The starting design is a 79-residue minibinder that lays its first two helices against the target, the bacterial TrpR-like protein YerC/YecD.

Target sequence: MLYMPHVSPRRLNKKTFQMLMRQFYNALEEADARTKVALMFKEIFTKTEKVMLAKRITLIYLLSKEMPFEKIGEILHLSSATISRYSVGKEREKYRETLRILRRRGKFLDILEKILQAGLPPRGRGRWKKIYRLTEKNIDGK

Starting binder: MSKREEYLRFERRAVRVIREGLEELIEMGATPEELMIIYSVILDKKEDVEENEYLTEEDKKEIKDTLDELAKMAEDAGF

This is the structural model for those sequences.
Amino acid sequence: MLYMPHVSPRRLNKKTFQMLMRQFYNALEEADARTKVALMFKEIFTKTEKVMLAKRITLIYLLSKEMPFEKIGEILHLSSATISRYSVGKEREKYRETLRILRRRGKFLDILEKILQAGLPPRGRGRWKKIYRLTEKNIDGK
Amino acid sequence: MSKREEYLRFERRAVRVIREGLEELIEMGATPEELMIIYSVILDKKEDVEENEYLTEEDKKEIKDTLDELAKMAEDAGF
């Protein structure tokens, strides 16, 4: 049977693949402009795909913080082979723009935390609630 | 040192930290969302200063005038 497993899967030709990728990028840009990226991801990715993407982004970031591989593996439930593969990619600058994005957000949060700690009396939990509220999940998306 | 002097020193330090953080954020290319967050923090700080029972009205004016400058700096930077 020609379709059967010893024959490679049918691949999109290069022109078709490039067109599909362009349409996907355009959809992402439109979703971003409408603040709908999370909703779009929820609709088009499986749970497994979303977990894999989240682990991959976090892995790349933790490698940039020079966290030991053993600890990364414990946190993310990833094999040492997987971690090592991404570490090689990082050393080869494969993730330069991704890391710029991730590090920049971390830098903003560091600045915000310093401002809030210096400017508020250390009284009760209102200070930590304010940090949580301002940095995030509560500012606009929810 | 008196309570007034302790709190004025504290408020001046807090404003200095806000200024330095805002300047760094602008230099690194702050987004409008980031600038709005800092602007909100500045406005909250103005309220805290106004309610600080240990400061004179002259002290409050000094600190609030600086906070107004910083709020304008955030606004002018892009939100």

Binder helix 1 runs along a largely nonpolar stretch of the target, from F108 through I111, I115 and A118 to L120. Helix 2 meets target F108, L112 and L116, and acidic binder residues pair with target R104, K107 and K130. All structures and outcomes here come from a model, so they are plausible but untested predictions. Every mutation is in the binder, and each mutant is compared with its parent, the best design so far.

Q: Binder G21 grazes target I111 and I115, V41 rests on L116, D44 pairs with K130, and K45 hydrogen-bonds to the G119 backbone. Would G21A, V41G, D44N and K45L be a gain or a loss for binding?

A: A large predicted loss, with no reliable placement on the target. Glycine gives up nonpolar contact and tends to weaken a helix, while two charged side chains also disappear. Any of these could contribute.

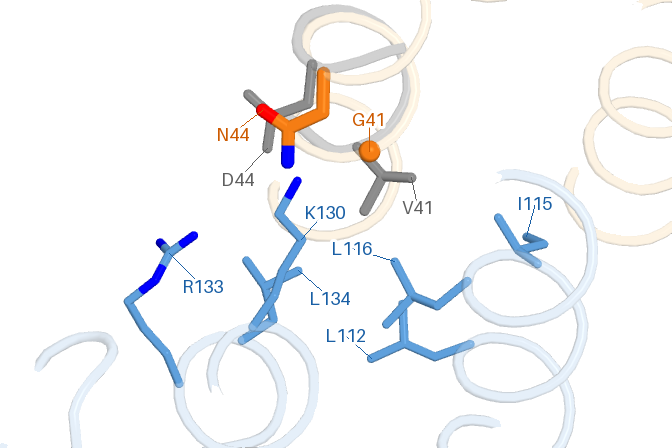
D44N and V41G, overlaid on the parent's pose near target L116 and K130, with old side chains gray, new ones orange and target residues blue. Dashes in these pictures mark polar contacts in a single prediction; only those that persist from model to model count as bonds in the text.

Q: Binder V17 touches target I115 and A118, I18 touches I115, E24 meets K107 and I111, and L25 lies on F108. Could V17A, I18V, E24A and L25H boost binding?

A: No, predicted binding falls sharply, and the pose becomes uncertain. Smaller or more polar side chains probably leave the target's greasy helix poorly covered, and alanine cannot form E24's salt bridge.

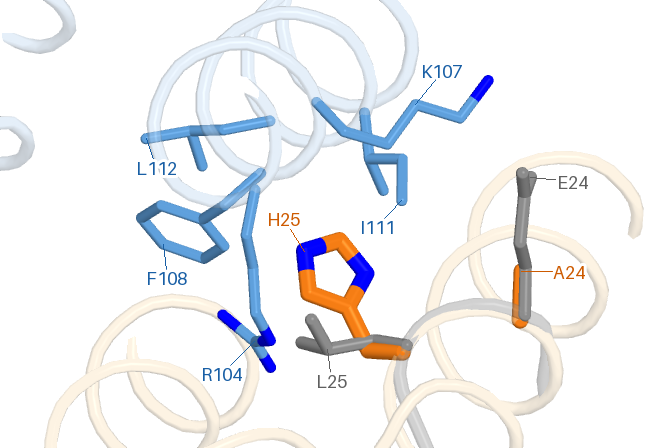
L25H and E24A, overlaid on the parent's pose beside target K107, F108 and I111.

Q: Binder F10 covers target A118, G119 and L120, E24 pairs with K107, and the G29 backbone hydrogen-bonds to R104. If you tried F10D, E24D and G29S, what would you anticipate?

A: A predicted decline, without a dependable pose. Aspartate may be a poor substitute for a ring against this uncharged patch, and D24 may be too short for its lysine partner.

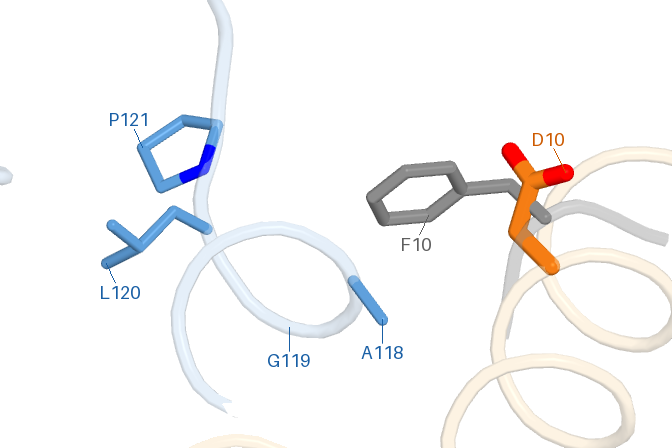
F10D beside target A118, G119 and L120.

Q: Binder F10 still sits on target A118 to L120, E33 brushes I139, and L43 has no lasting contact. How is binding affected by F10H, E33L and L43Y?

A: Positively, the model predicts, and this mutant becomes the parent. H10 hydrogen-bonds to the target's L120 backbone and lies against P122, L33 meets I57, and Y43 meets V51. The binder shifts, its E34 trading target R104 for R105. Histidine may suit the loop by offering both a ring and a polar group, though the three mutations share the credit.

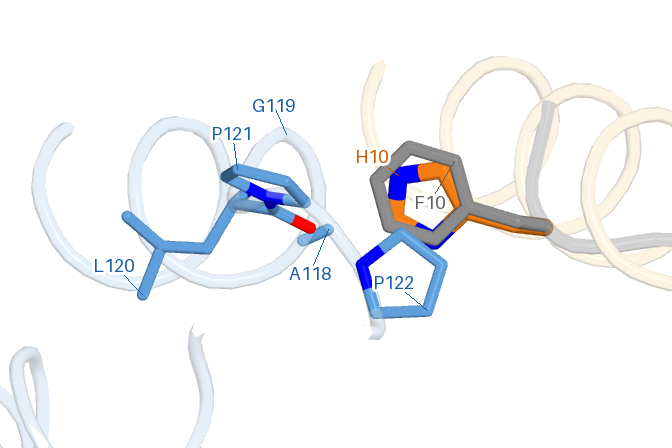
F10H near target L120 and P122, with the old binder overlaid on the new pose.

Q: Binder A14 skims target A118, E34 pairs with R105 and leans on F108, and I38 also touches F108. Should A14P, E34K and I38L be considered a gain-of-binding combination?

A: No, the prediction is a heavy loss with no settled pose. Proline probably disrupts helix 1, and lysine puts a positive charge opposite an arginine.

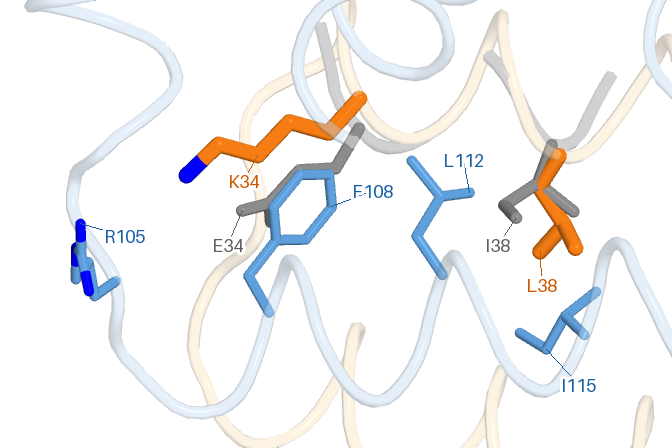
E34K and I38L near target R105 and F108.

Q: Binder V17 contacts target K114, I115 and A118, while E34 pairs with R105. Binder I37 sits among target A54, F108 and L112, and E75 pairs with K47. Are V17M, E34D, I37M and E75N deleterious to binding?

A: Yes, severely so in the model, which cannot place the binder with confidence. Flexible methionines may fit less snugly than the branched residues, and both salt bridges are put at risk.

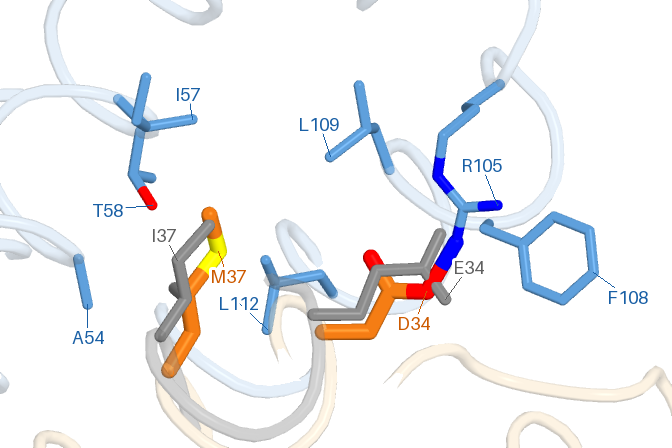
I37M and E34D among target A54, R105, F108 and L112.

Q: Binder V17 lies against target K114, I115 and A118, Y43 touches V51, and G78 just reaches A38. Would V17T, Y43K and G78N be a gain or a loss?

A: A steep predicted loss, leaving the pose unresolved. Threonine keeps valine's shape but brings a hydroxyl to a mostly nonpolar site, and K43 adds positive charge near a lysine-rich target helix. Either could be costly.

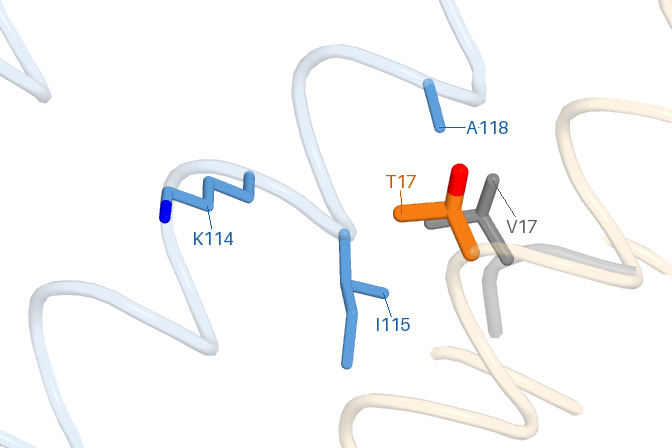
V17T facing target K114, I115 and A118.

Q: Binder E24 pairs with target K107 and touches I111, D44 now pairs with K55, and F79 rests on K50. Could E24L, D44N and F79W strengthen binding?

A: No, they likely reduce it. L24 keeps target I111, N44 touches L76, and W79 stays on K50. However, the salt bridges to target K107 and K55 vanish, as does binder E75's bridge to K47. Nonpolar contact apparently does not make up for the missing charge pairs.

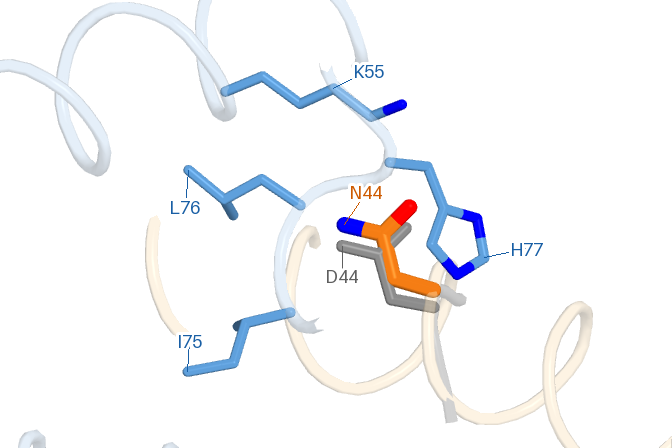
D44N near target K55, L76 and H77.

Q: Binder V17 meets target K114, I115 and A118, and L33 meets I57. Binder I37 touches target A54, L112 and F108, sharing the last with I38. What would you anticipate from V17I, L33F, I37F and I38V?

A: A major predicted decline, with no trustworthy pose. All four residues stay hydrophobic, which suggests that shape matters too. The two new rings may crowd the space between target helices.

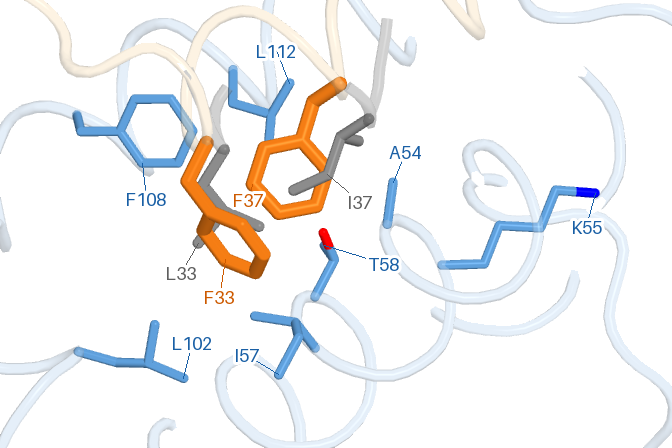
I37F and L33F among target A54, I57, F108 and L112.

Q: Binder V17 sits by target I115 and A118, I38 leans on F108, and D48 hydrogen-bonds to H77. How is binding affected by V17F, I38Q and D48H?

A: Very negatively in the prediction, and no clear complex emerges. Phenylalanine may be too bulky at 17, glutamine too polar beside target F108, and histidine a poorer partner for H77 than an acid.

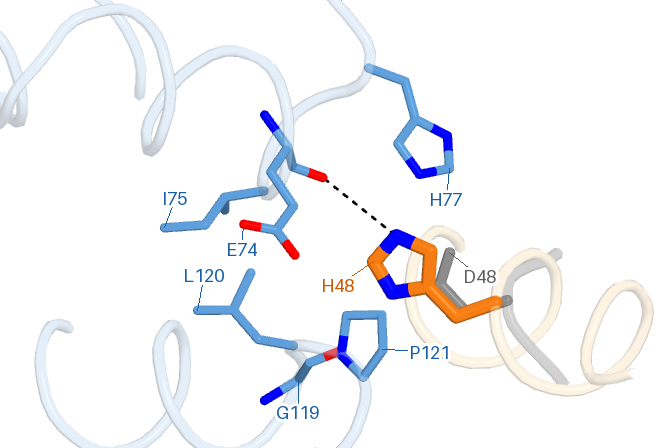
D48H near target E74, I75 and H77.

Q: Binder Y7 rests on target P122, E24 pairs with K107, L33 touches I57, and E47 hydrogen-bonds to H77. Should the mutant with Y7F, E24A, L33S and E47Y be expected to gain binding?

A: No, it is predicted to lose a great deal, and its placement is doubtful. Removing two interacting acids and a nonpolar contact seems a likelier cause than deleting Y7's hydroxyl.

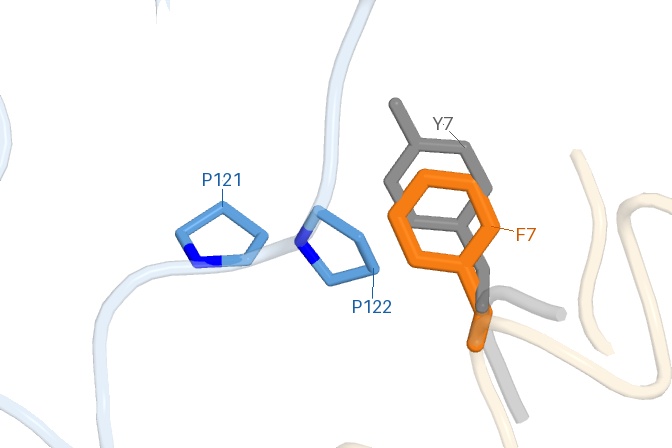
Y7F beside target P121 and P122.

Q: Binder V15 has no stable contact, V41 touches target L116, Y43 touches V51, and K45 grazes G119. Are V15A, V41I, Y43L and K45R deleterious to binding?

A: No, they are predicted to be advantageous, and all four pass into the new parent. I41 reaches target I115 as well as L116, and R45 hydrogen-bonds to the G119 backbone. A15 makes no steady contact, and the restored L43 only skims target V51. Fuller packing at 41 and longer reach at 45 may explain the gain, though neither is tested alone.

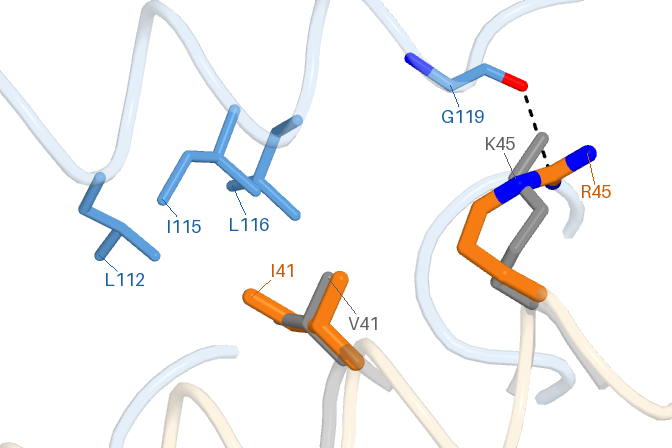
V41I and K45R near target I115, L116 and G119.

Q: Binder E6 and Y7 both touch target P122, while E11 has no regular partner. Would E6R, Y7E and E11Y be a gain or a loss?

A: A large predicted gain, making this the parent. E7 keeps the contact with target P122, but neither R6 nor Y11 engages the target steadily. Elsewhere, binder M36 gains target A54, I38 gains I115, and R45 moves its hydrogen bond from G119 to the I75 backbone. Helix 2 may be better seated, but the mutated residues' own contacts do not explain the improvement.

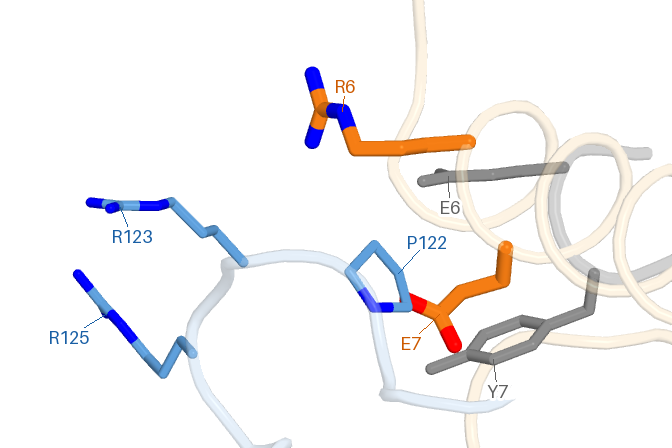
Y7E and E6R near target P122, R123 and R125.

Q: Binder M28 touches target K107, M36 lies on K50 and A54, and R45 hydrogen-bonds to the I75 backbone. Could M28E, M36F and R45Y boost binding?

A: No, predicted binding drops sharply. E28 forms a salt bridge with target K107, F36 meets F41 and K50, and Y45 hydrogen-bonds to the backbone of I115, L116 and G119. Yet the pose shifts, with binder Y39 leaving target K47 and V51, and I41 leaving I115. The new bonds may come at the expense of overall fit.

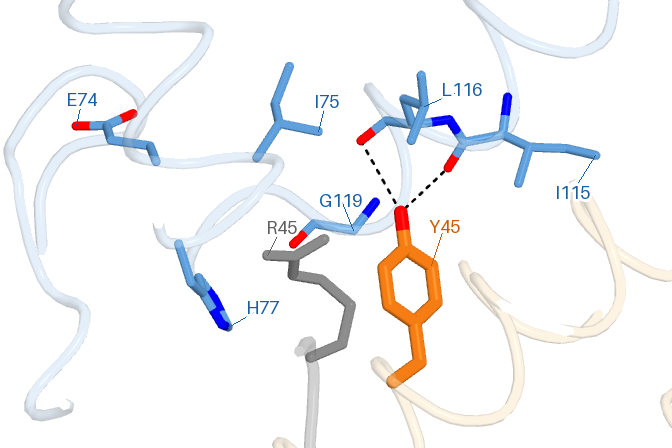
R45Y between target I75, I115, L116 and G119.

Q: Binder V17 contacts target K114, I115 and A118, A30 brushes R105, and M36 covers K50 and A54. If you tried V17I, A30E and M36N, what would you anticipate?

A: A pronounced decline in predicted binding, with no convincing pose. Short, polar asparagine probably cannot replace methionine's packing, and even one extra carbon at 17 may crowd the site.

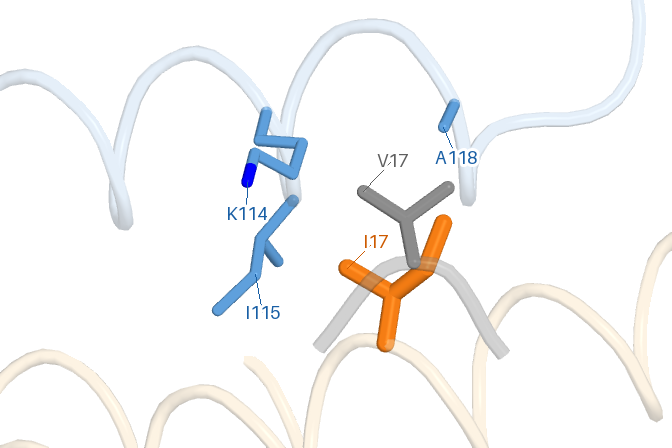
V17I against target K114, I115 and A118.

Q: Binder Y11 has no consistent contact, V17 rests on target K114, I115 and A118, and E34 meets R105 and F108. How is binding affected by Y11F, V17A and E34Q?

A: Strongly for the worse, the model predicts. F11 remains unengaged, A17 hardly reaches its neighbors, and Q34 keeps target F108 but loses the salt bridge. Binder I18, M36 and I38 also shed contacts, suggesting that the interface loosens broadly.

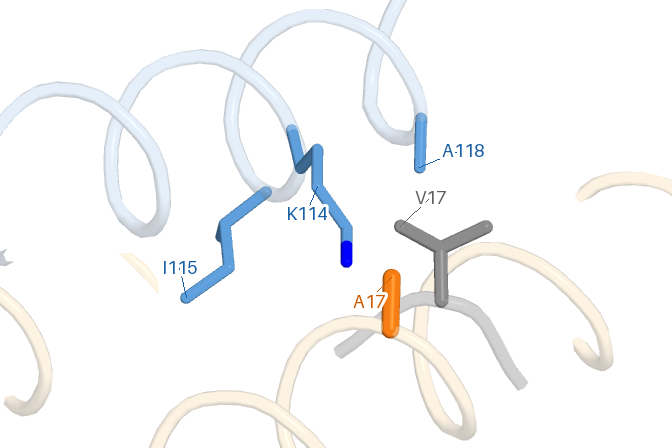
V17A opposite target K114, I115 and A118.

Q: Binder E34 pairs with target R105, I37 nestles among A54, F108 and L112, and E53 grazes G126. Should E34K, I37L and E53Q be considered a gain-of-binding combination?

A: No, a large loss is predicted, and the model settles on no firm pose. Repulsion from target R105 is a plausible cause, as with the earlier E34K mutant, though leucine's different branching may also matter.

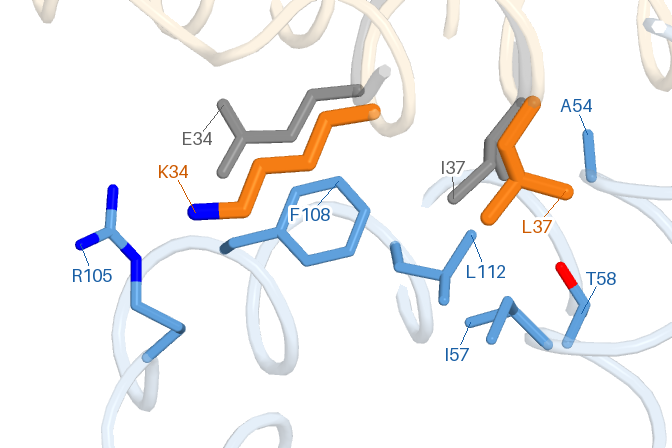
I37L and E34K near target A54, R105, F108 and L112.

Q: Binder I18 touches target I115, T31 skims R105, and V49 has no persistent contact. Are I18T, T31S and V49I deleterious to binding?

A: Yes, markedly so in the prediction. The mutated positions keep much the same contacts, but the binder shifts: its V17 loses target I115, M36 loses A54, and Y39 loses K47. A smaller, polar residue against target I115 may unsettle the fit.

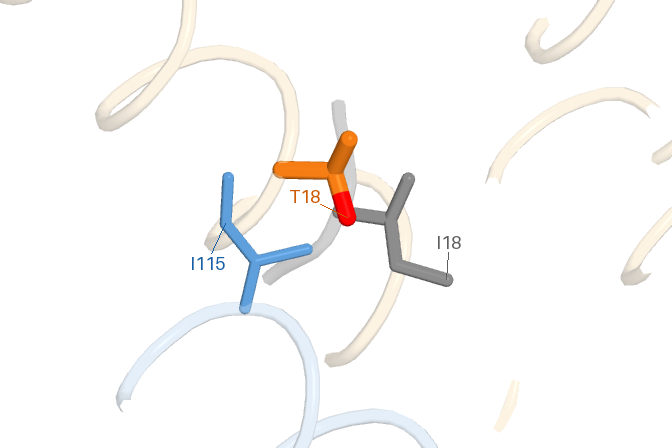
I18T beside target I115.

Q: Binder A14 brushes target A118, E24 meets K107 and I111, and A30 brushes R105. Would A14G, E24D and A30G be a gain or a loss?

A: A large predicted loss. Both glycines keep their faint contacts, but D24 loses the salt bridge and scarcely reaches target I111, which binder L25 also leaves. Aspartate seems too short despite its matching charge, and glycine may loosen helix 1.

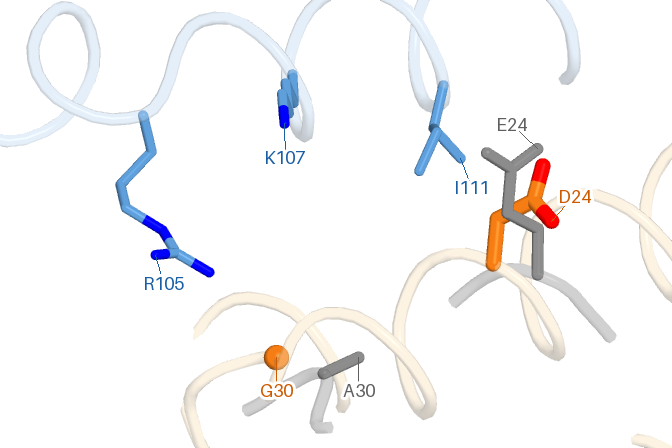
E24D and A30G near target R105, K107 and I111.

The best design overall is the mutant that introduced E6R, Y7E and E11Y. It also carries F10H, V15A, E33L, V41I and K45R, and is predicted to bind far better than the start, with a confidently modelled interface.

Final binder: MSKRERELRHYRRAARVIREGLEELIEMGATPLELMIIYSIILDRKEDVEENEYLTEEDKKEIKDTLDELAKMAEDAGF

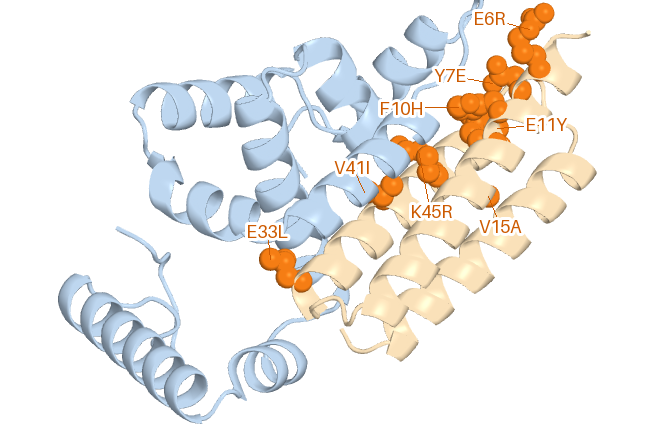
The final complex, with the target pale blue, the binder pale orange and side chains that differ from the start as orange spheres.

Because mutations always come in groups, the lessons for single positions are inferences. The predictions favor a closely fitted nonpolar core over target F108, I111, L112, I115 and L116, supplied by binder V17, I18, L25, I37, I38 and I41. Binder M36 and Y39 extend the packing to the target helix bearing K47, V51 and A54.

Around that core, they favor glutamates at binder 24, 34 and 75 for target K107, R105 and K47, with acids at 44, 47 and 48 around H77 and, for D44, K55. Binder H10 and R45 offer hydrogen bonds to the target backbone at L120 and I75.

The changes to avoid are shortening, neutralizing or reversing the paired acids, putting proline or glycine into the contact helices, and making the core polar or much bulkier. Even conservative swaps deserve caution there: every mutant altering binder V17, I18, I37 or I38 is predicted to bind far worse than its parent.